Minibinder variants against a bacterial DUF3795 domain-containing protein

The target was a DUF3795 domain-containing protein from bacteria: MVTLTEIEVGARPSKAVYGDSYCGIYCGACSILNHGETGRGDEFIACCDSVPEKELACGGCKSDALYVGCRVCKIRECAVTKGIAHCVDCSDYPCTMFRMWKAGAKLLPHLRETSGNLDAIRHQGAGAWLAAQEKRWSCPTCVAKFSWYSVQCTQCGRGLAAEVHVLSGIRKILCRWLLPMAYRKARGTHLVD

The starting design was an 86-residue minibinder: MKSLKDDKDKKELEKFSKLVVKVYWKFMGILMNGPVPVTEEDIEDFKKRIKKTIPDSLLSKETKEVLYDFLFKNLDEKYEEYKKKQ

Structure prediction before any mutation:
């Protein structure tokens, strides 16, 4: 399905595979992508309170309609430049840049999934992996999509604590400080370029 | 952590401030997925965000000022160290 943010006049169309990325992130569960599609936010979006609401949208890492932080992503830029579909296709994997990205899981727990996802892509193929991810991030009760940090299903009210990553305590405080700053830095780099 | 009545509370605030500075440098590289130049404007924007986001219900005004003193001093020191490497 093509979202409104993926339809651009004049842009070169990419072969967007919904949910797929280069680094092992499943974009179908991304807090920003889901906020753009539904208007609903999770605990990650709650940390982005000074980012304009219409900016908190993304069509996915392999689309033409990217959240500004993803537009400036060096992992994405590297993979696109090399013409590879996933970081595991690179002879340098796992490179220093990928290892630092995964180490970000200390602040953003969903990043913990990246290397295991790339292993699954390597062993099962991207198609099988994407199908499994779509099921994984569907509510067990009503099959509505949820995002990485959804504490509750917005369709049926089911608690999702066993299904999601936790952004609470000191991580939540740090994210409230750092995510809007990352947005402004990415926006400034984008504007200067 | 509404009161700074003993040295344990001040030591915890100092420890937290050091964690924040360490996380800031590492986090900007991680979120931007690569080395990102840090500027004085970035440091000042971070200070403004920190001041904006801690409610008085969590920390008293007096406690916040002590935290800001530790945190902004540590940020400025780390930024000066960073500039020397450039």
């Amino acid at each position: 399905m093509v979202t409104l943010t993926e339809i651009e006049v004049g842009a070169r169309p990419s072969k967007a595979v919904y949910g797929d990325s280069y680094c092992g992130i499943y974009c179908g569960a991304c807090s920003i992508l889901n906020h753009g599609e539904t208007g609903r936010g999770d605990e990650f979006i709650a940390c982005c309170d000074s980012v304009p609401e219409k900016e908190l949208a993304c069509g996915g890492c392999k689309s033409d309609a990217l959240y500004v932080g993803c537009r400036v992503c060096k992992i994405r830029e590297c993979a696109v430049t090399k013409g590879i579909a996933h970081c595991v296709d690179c002879s340098d994997y796992p490179c220093t840049m990928f290892r630092m990205w995964k180490a970000g899981a200390k602040l953003l727990p969903h990043l913990r999934e990246t290397s295991g996802n790339l292993d699954a892509i390597r062993h099962q193929g991207a198609g099988a992996w994407l199908a499994a991810q779509e099921k994984r991030w569907s509510c067990p009760t009503c099959v509505a999509k949820f995002s990485w940090y959804s504490v509750q299903c917005t369709q049926c009210g089911r608690g999702l604590a066993a299904e999601v990553h936790v952004l609470s305590g000191i991580r939540k405080i740090l994210c409230r400080w750092l995510l809007p700053m990352a947005y402004r830095k990415a926006r400034g780099t984008h504007l200067v370029d | 952590m509404k009161s700074l009545k003993d040295d344990k509370d001040k030591k915890e605030l100092e420890k937290f401030s050091k964690l924040v500075v360490k996380v800031y440098w590492k986090f900007m590289g991680i979120l931007m997925n690569g080395p990102v130049p840090v500027t004085e404007e970035d440091i000042e924007d971070f200070k403004k965000r920190i001041k904006k986001t801690i409610p008085d219900s969590l920390l008293s005004k007096e406690t916040k000022e002590v935290l800001y003193d530790f945190l902004f001093k540590n940020l400025d020191e780390k930024y000066e160290e960073y500039k020397k490497k450039q």

All structures and binding effects described here were computed, not measured.

Trial 1 made the edit D45F in the binder's second helix, and predicted affinity increased. The aspartate had only grazed target M181 and R184, whereas the phenylalanine lay against both and reached P180. Binder D42 also gained a salt bridge to target R184. Proline, methionine and the carbon stem of arginine offer a largely nonpolar surface, which probably suited a ring better than a short acid. The variant became the working design.

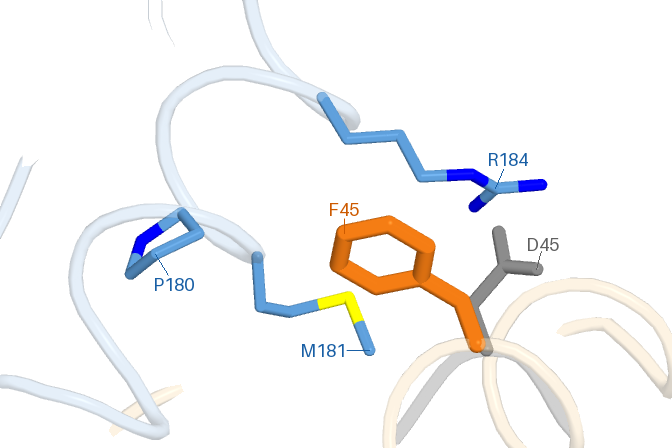
D45F beside target P180, M181 and R184, with the old side chain in gray, the new one in orange and target residues in blue. Only one of the repeated predictions is pictured each time, with dashes for its possible hydrogen bonds; the text counts only contacts that most of the models share.

Trial 2 combined F27E and L31D in the first helix and ranked far lower than the working design. Binder F27 had rested on target L107, L178 and A182, and binder L31 on target W101. In a shifted pose, the glutamate merely brushed target K185 and the aspartate found no stable partner. Burying acids against hydrophobic residues is costly, which likely explains the drop, though the two effects were not separated. Neither edit was kept.

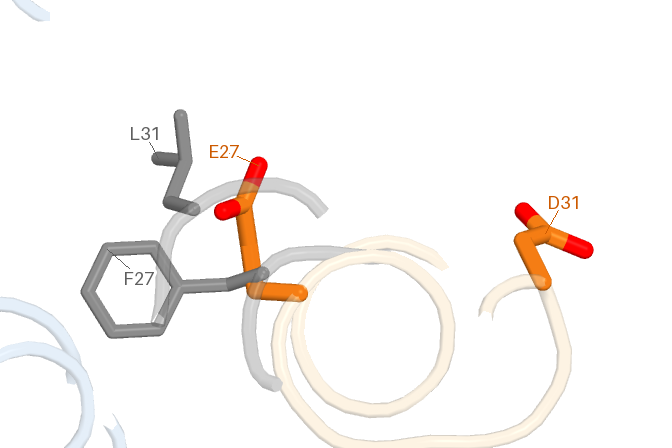
F27E and L31D, with the old binder overlaid on the new pose and no target residue near enough to draw.

In trial 3, M32Q in the first helix and I50W in the second decreased predicted affinity. The methionine had packed against target A182, while the more polar glutamine only skimmed target K74, K185 and T189. Binder position 50 still met target W177, but binder T53 lost its packing and hydrogen bond with that residue. The bulkier side chain may have disturbed the fit around W177, although either edit could have been responsible. Both were dropped.

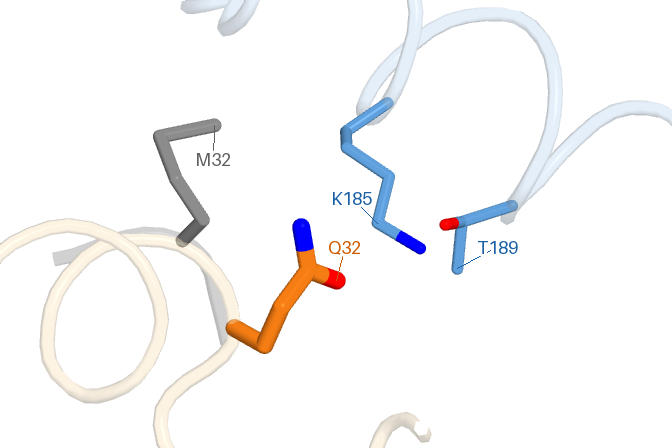
M32Q with target K185 and T189, the old binder overlaid on the new pose.

Trial 4, V23I in the first helix, left predicted affinity about the same. Valine and isoleucine both contacted target L174, while target L178 exchanged a contact with binder F46 for one with binder L31. The extra carbon seemed to add little to an existing hydrophobic contact, and the working design kept V23.

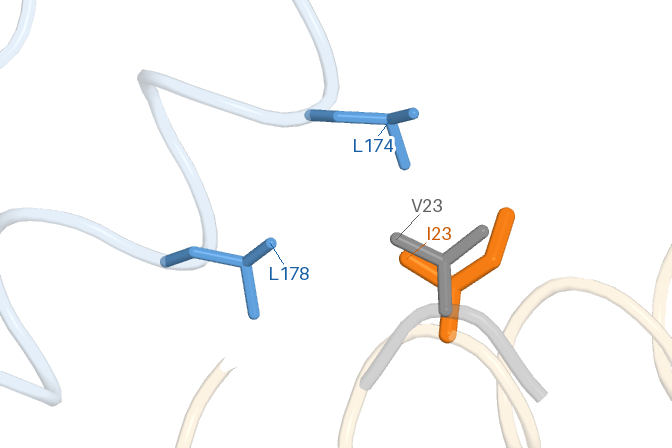
V23I with target L174 and L178.

Trial 5 introduced I30L, also in the first helix, and ranked about level with the working design. Both isomers leaned on target M100, suggesting that this spot tolerated either branching pattern. Binder L31 picked up target A182 and binder E41 formed a salt bridge with target R184, without evident benefit. I30 stayed.

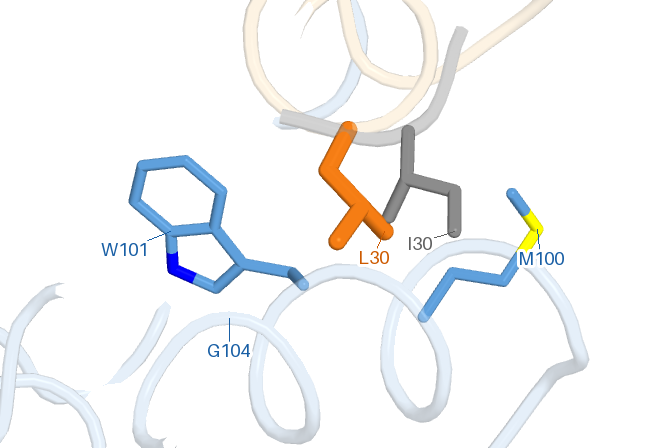
I30L with target M100, W101 and G104.

The ranking was essentially unchanged by V36E in trial 6. In the loop between the binder's first two helices, the valine had packed against target K185, whereas the glutamate made only glancing contact with target K185 and T189. No salt bridge formed despite the opposite charges, and the valine's contact appeared dispensable. The edit was not carried forward.

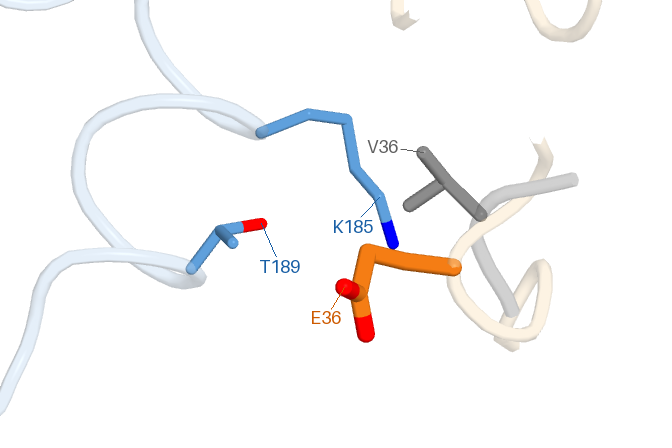
V36E with target K185 and T189.

Trial 7 paired F46L with R49W in the second helix, and predicted affinity increased. Binder F46 had contacted target W177, L178 and M181, while the smaller leucine scarcely reached W177 and M181. At binder position 49, tryptophan gave up the arginine's salt bridge to target D49 and instead lay against target D49 and S50. It retained the packing on target W177 and P180 and the hydrogen bond to the R176 backbone. Elsewhere, binder Y24 traded target M181 for W177, and binder F27 gained target G104 and K106. This repacking may have outweighed the losses, but neither edit could be credited alone. Both entered the working design.

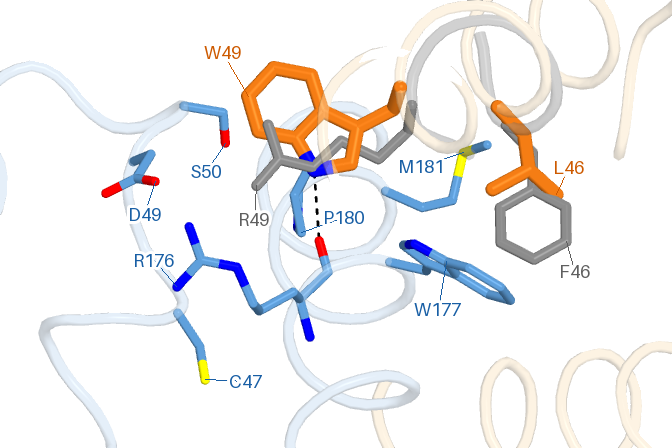
R49W and F46L with target C47, D49, S50, R176, W177, P180 and M181.

With N33D in the loop and D42E in the second helix, trial 8 ranked far lower. Binder N33 had hydrogen-bonded to the backbone of target K74 and touched K74 and W101, of which the aspartate kept only the K74 packing. Binder D42 had formed salt bridges with target R184 and K185, but the longer glutamate bridged only to K185. Losing the amide's hydrogen-bond donor or moving the acid's charge could each have hurt, and both edits were discarded.

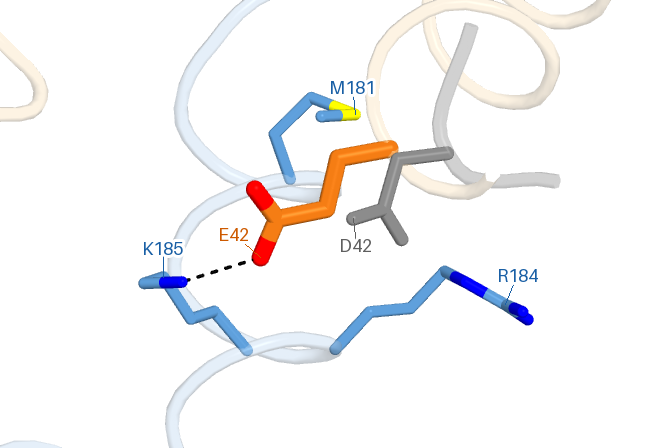
D42E with target M181, R184 and K185.

Trial 9 made the single edit D42L, and predicted affinity decreased sharply. Leucine is close to aspartate in shape and sat against target M181, R184 and K185, but it could form neither salt bridge. The binder loop's backbone hydrogen bonding to target K185 also moved from P37 to G34 and V36. Packing apparently could not replace a negative charge beside two basic residues, so D42 stayed.

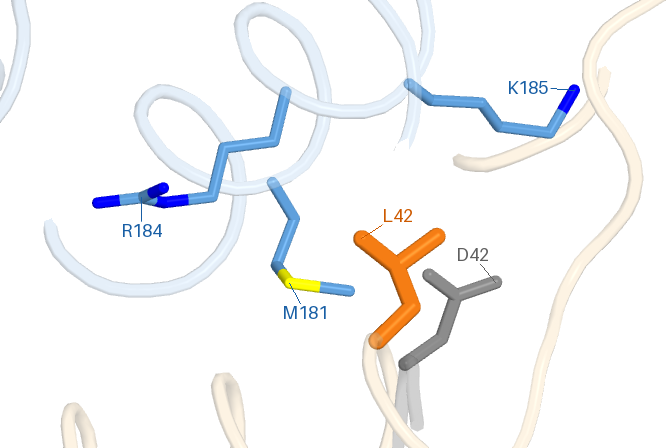
D42L with target M181, R184 and K185.

Trial 10, I50V in the second helix, ranked lower. The valine still touched target W177, but binder Y24 lost that tryptophan and contacted target M181 instead. One carbon fewer may have loosened the hydrophobic cluster around the W177 ring. The working design retained I50.

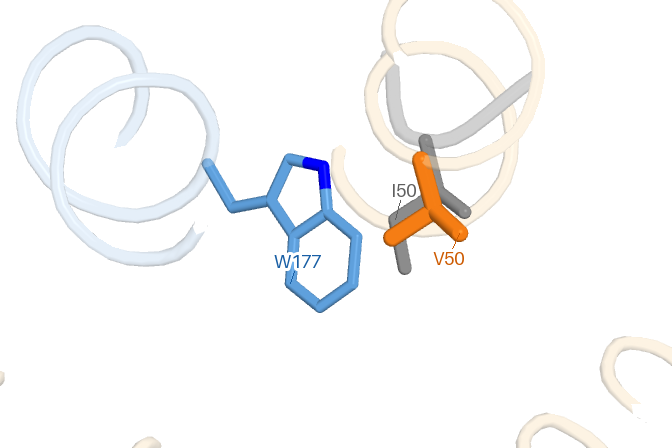
I50V with target W177.

Trial 11 combined V36E with F45D and brought a large decrease in predicted affinity. The pose shifted, and binder position 45 left target P180, M181 and R184 to form hydrogen bonds with target H190 and the L191 backbone. Binder E36 hardly reached target K185, and binder Y24 and F27 lost the contacts gained in trial 7. Since V36E alone had been neutral in an earlier working design, removing the phenylalanine was the likelier cause. Neither edit was adopted.

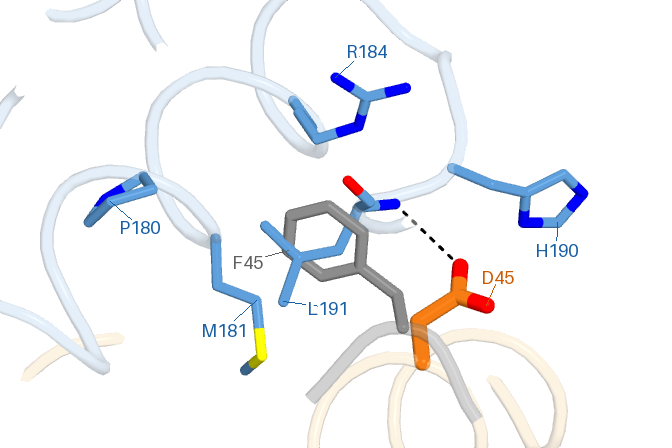
F45D with target P180, M181, R184, H190 and L191.

In trial 12, Y24W in the first helix and I50Y in the second ranked far lower. Binder Y24 had lain against target W177 and L178, with binder I50 also on W177. The variant could not be placed reliably on the target, so its contacts were unknown. Two enlarged side chains may have crowded the same tryptophan. The working design was unchanged.

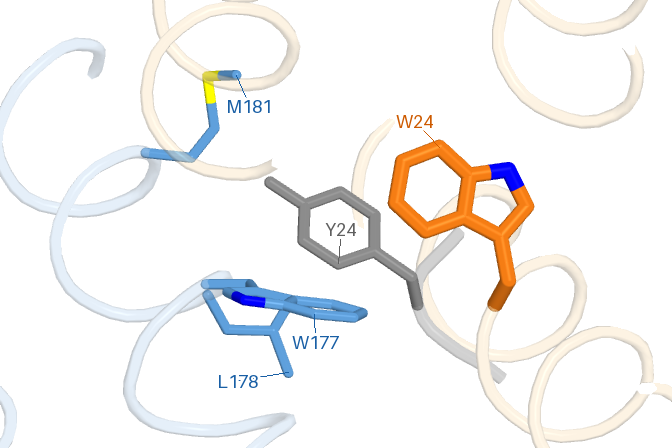
Y24W with target W177, L178 and M181, the variant overlaid on the earlier design's pose.

Trial 13 made the edit W49K in the second helix, and predicted affinity increased greatly. Where the tryptophan had simply rested on target loop residues D49 and S50, the lysine formed a salt bridge with the first and a hydrogen bond with the second. It kept target P180 but gave up W177 and the bond to the R176 backbone. A charged amine probably suited this polar loop better than a large ring. The starting arginine had also bridged to target D49, without the S50 bond, but was never compared directly with lysine. W49K joined the working design.

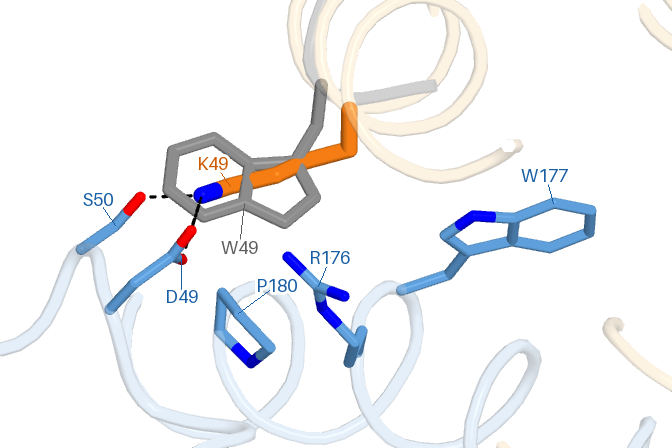
W49K with target D49, S50, R176, W177 and P180.

Y24F, in trial 14, decreased predicted affinity. The phenylalanine preserved the tyrosine's contacts with target W177 and L178 and added M181, so the contacts did not explain the result. The hydroxyl presumably contributed in some other way, and Y24 was retained.

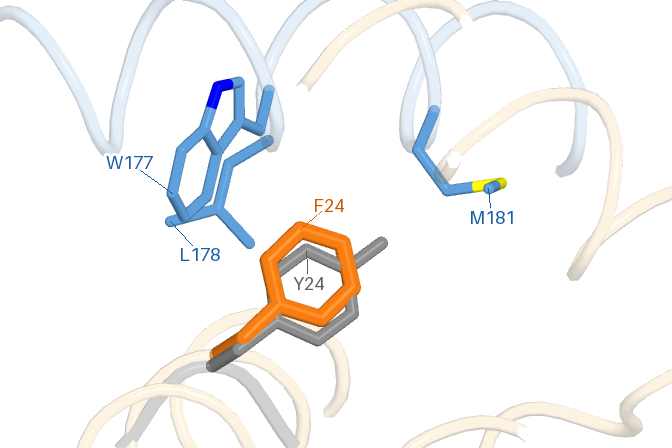
Y24F with target W177, L178 and M181.

Trial 15 put D42E and K49V together in the second helix and ranked lower. As in trial 8, the glutamate kept the salt bridge to target K185 and missed R184. The valine touched only target W177, forfeiting the lysine's links to target D49, S50 and P180. Each edit removed a charge pair, so either might have contributed. Neither was kept.

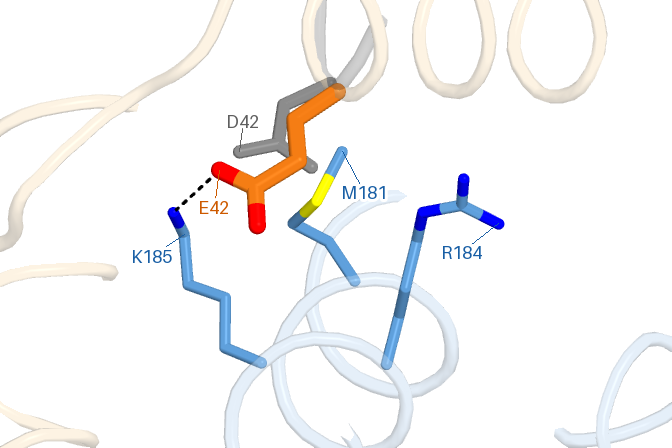
D42E beside target M181, R184 and K185.

In trial 16, F45K caused a steep decrease in predicted affinity. The phenylalanine had covered target P180, M181 and R184, whereas the lysine variant gave no trustworthy pose from which to read contacts. Lysine probably covered that patch poorly and may have been repelled by R184. As with aspartate, a charged side chain fared worse here than the ring, and F45 stayed.

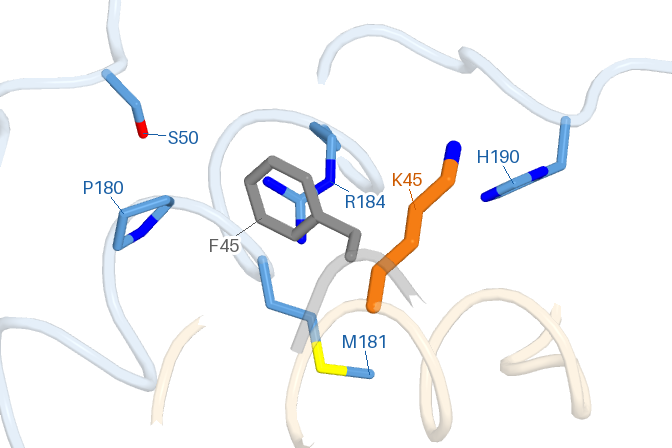
F45K with target S50, P180, M181, R184 and H190.

The best design overall came from trial 13. It carried D45F, F46L and R49K relative to the start, ranked far higher than the start, and had a confidently predicted interface.

Final sequence: MKSLKDDKDKKELEKFSKLVVKVYWKFMGILMNGPVPVTEEDIEFLKKKIKKTIPDSLLSKETKEVLYDFLFKNLDEKYEEYKKKQ

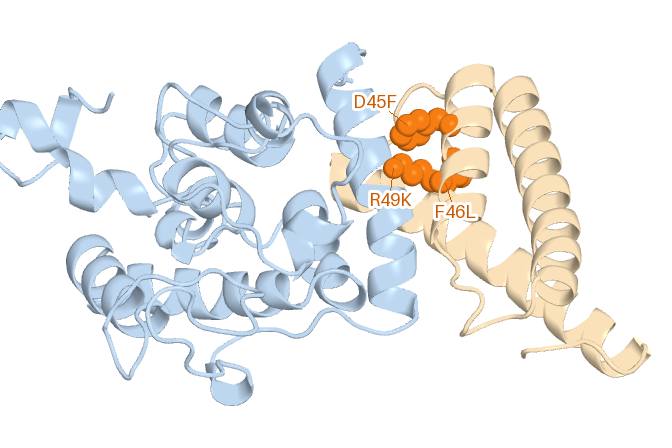
The whole final complex, with the target in pale blue, the binder in pale orange and side chains that differ from the start as orange spheres.

The predictions favored a hydrophobic binder face against the target's helical stretch from W177 to A186. Binder V20, Y24, L46, I50, T53 and I54 surrounded target W177, with T53 adding a hydrogen bond. Tyrosine was preferred to phenylalanine at position 24, and isoleucine to valine at 50. Binder F27, M28, L31 and M32 extended the nonpolar face, and an aromatic ring at 45 covered target P180, M181 and R184. Among the binder's polar residues, the favored set was an aspartate at 42 bridging target R184 and K185, a lysine at 49 meeting target D49 and S50, and, less certainly, an asparagine at 33 bonding to the target K74 backbone.

The edits tried alone at binder positions 23, 30 and 36 made little difference. The predictions argued against acids at 27 and 31 together, either charge at 45, leucine at 42, and combinations that lengthened the acid at 42 or put a bulky aromatic at 50.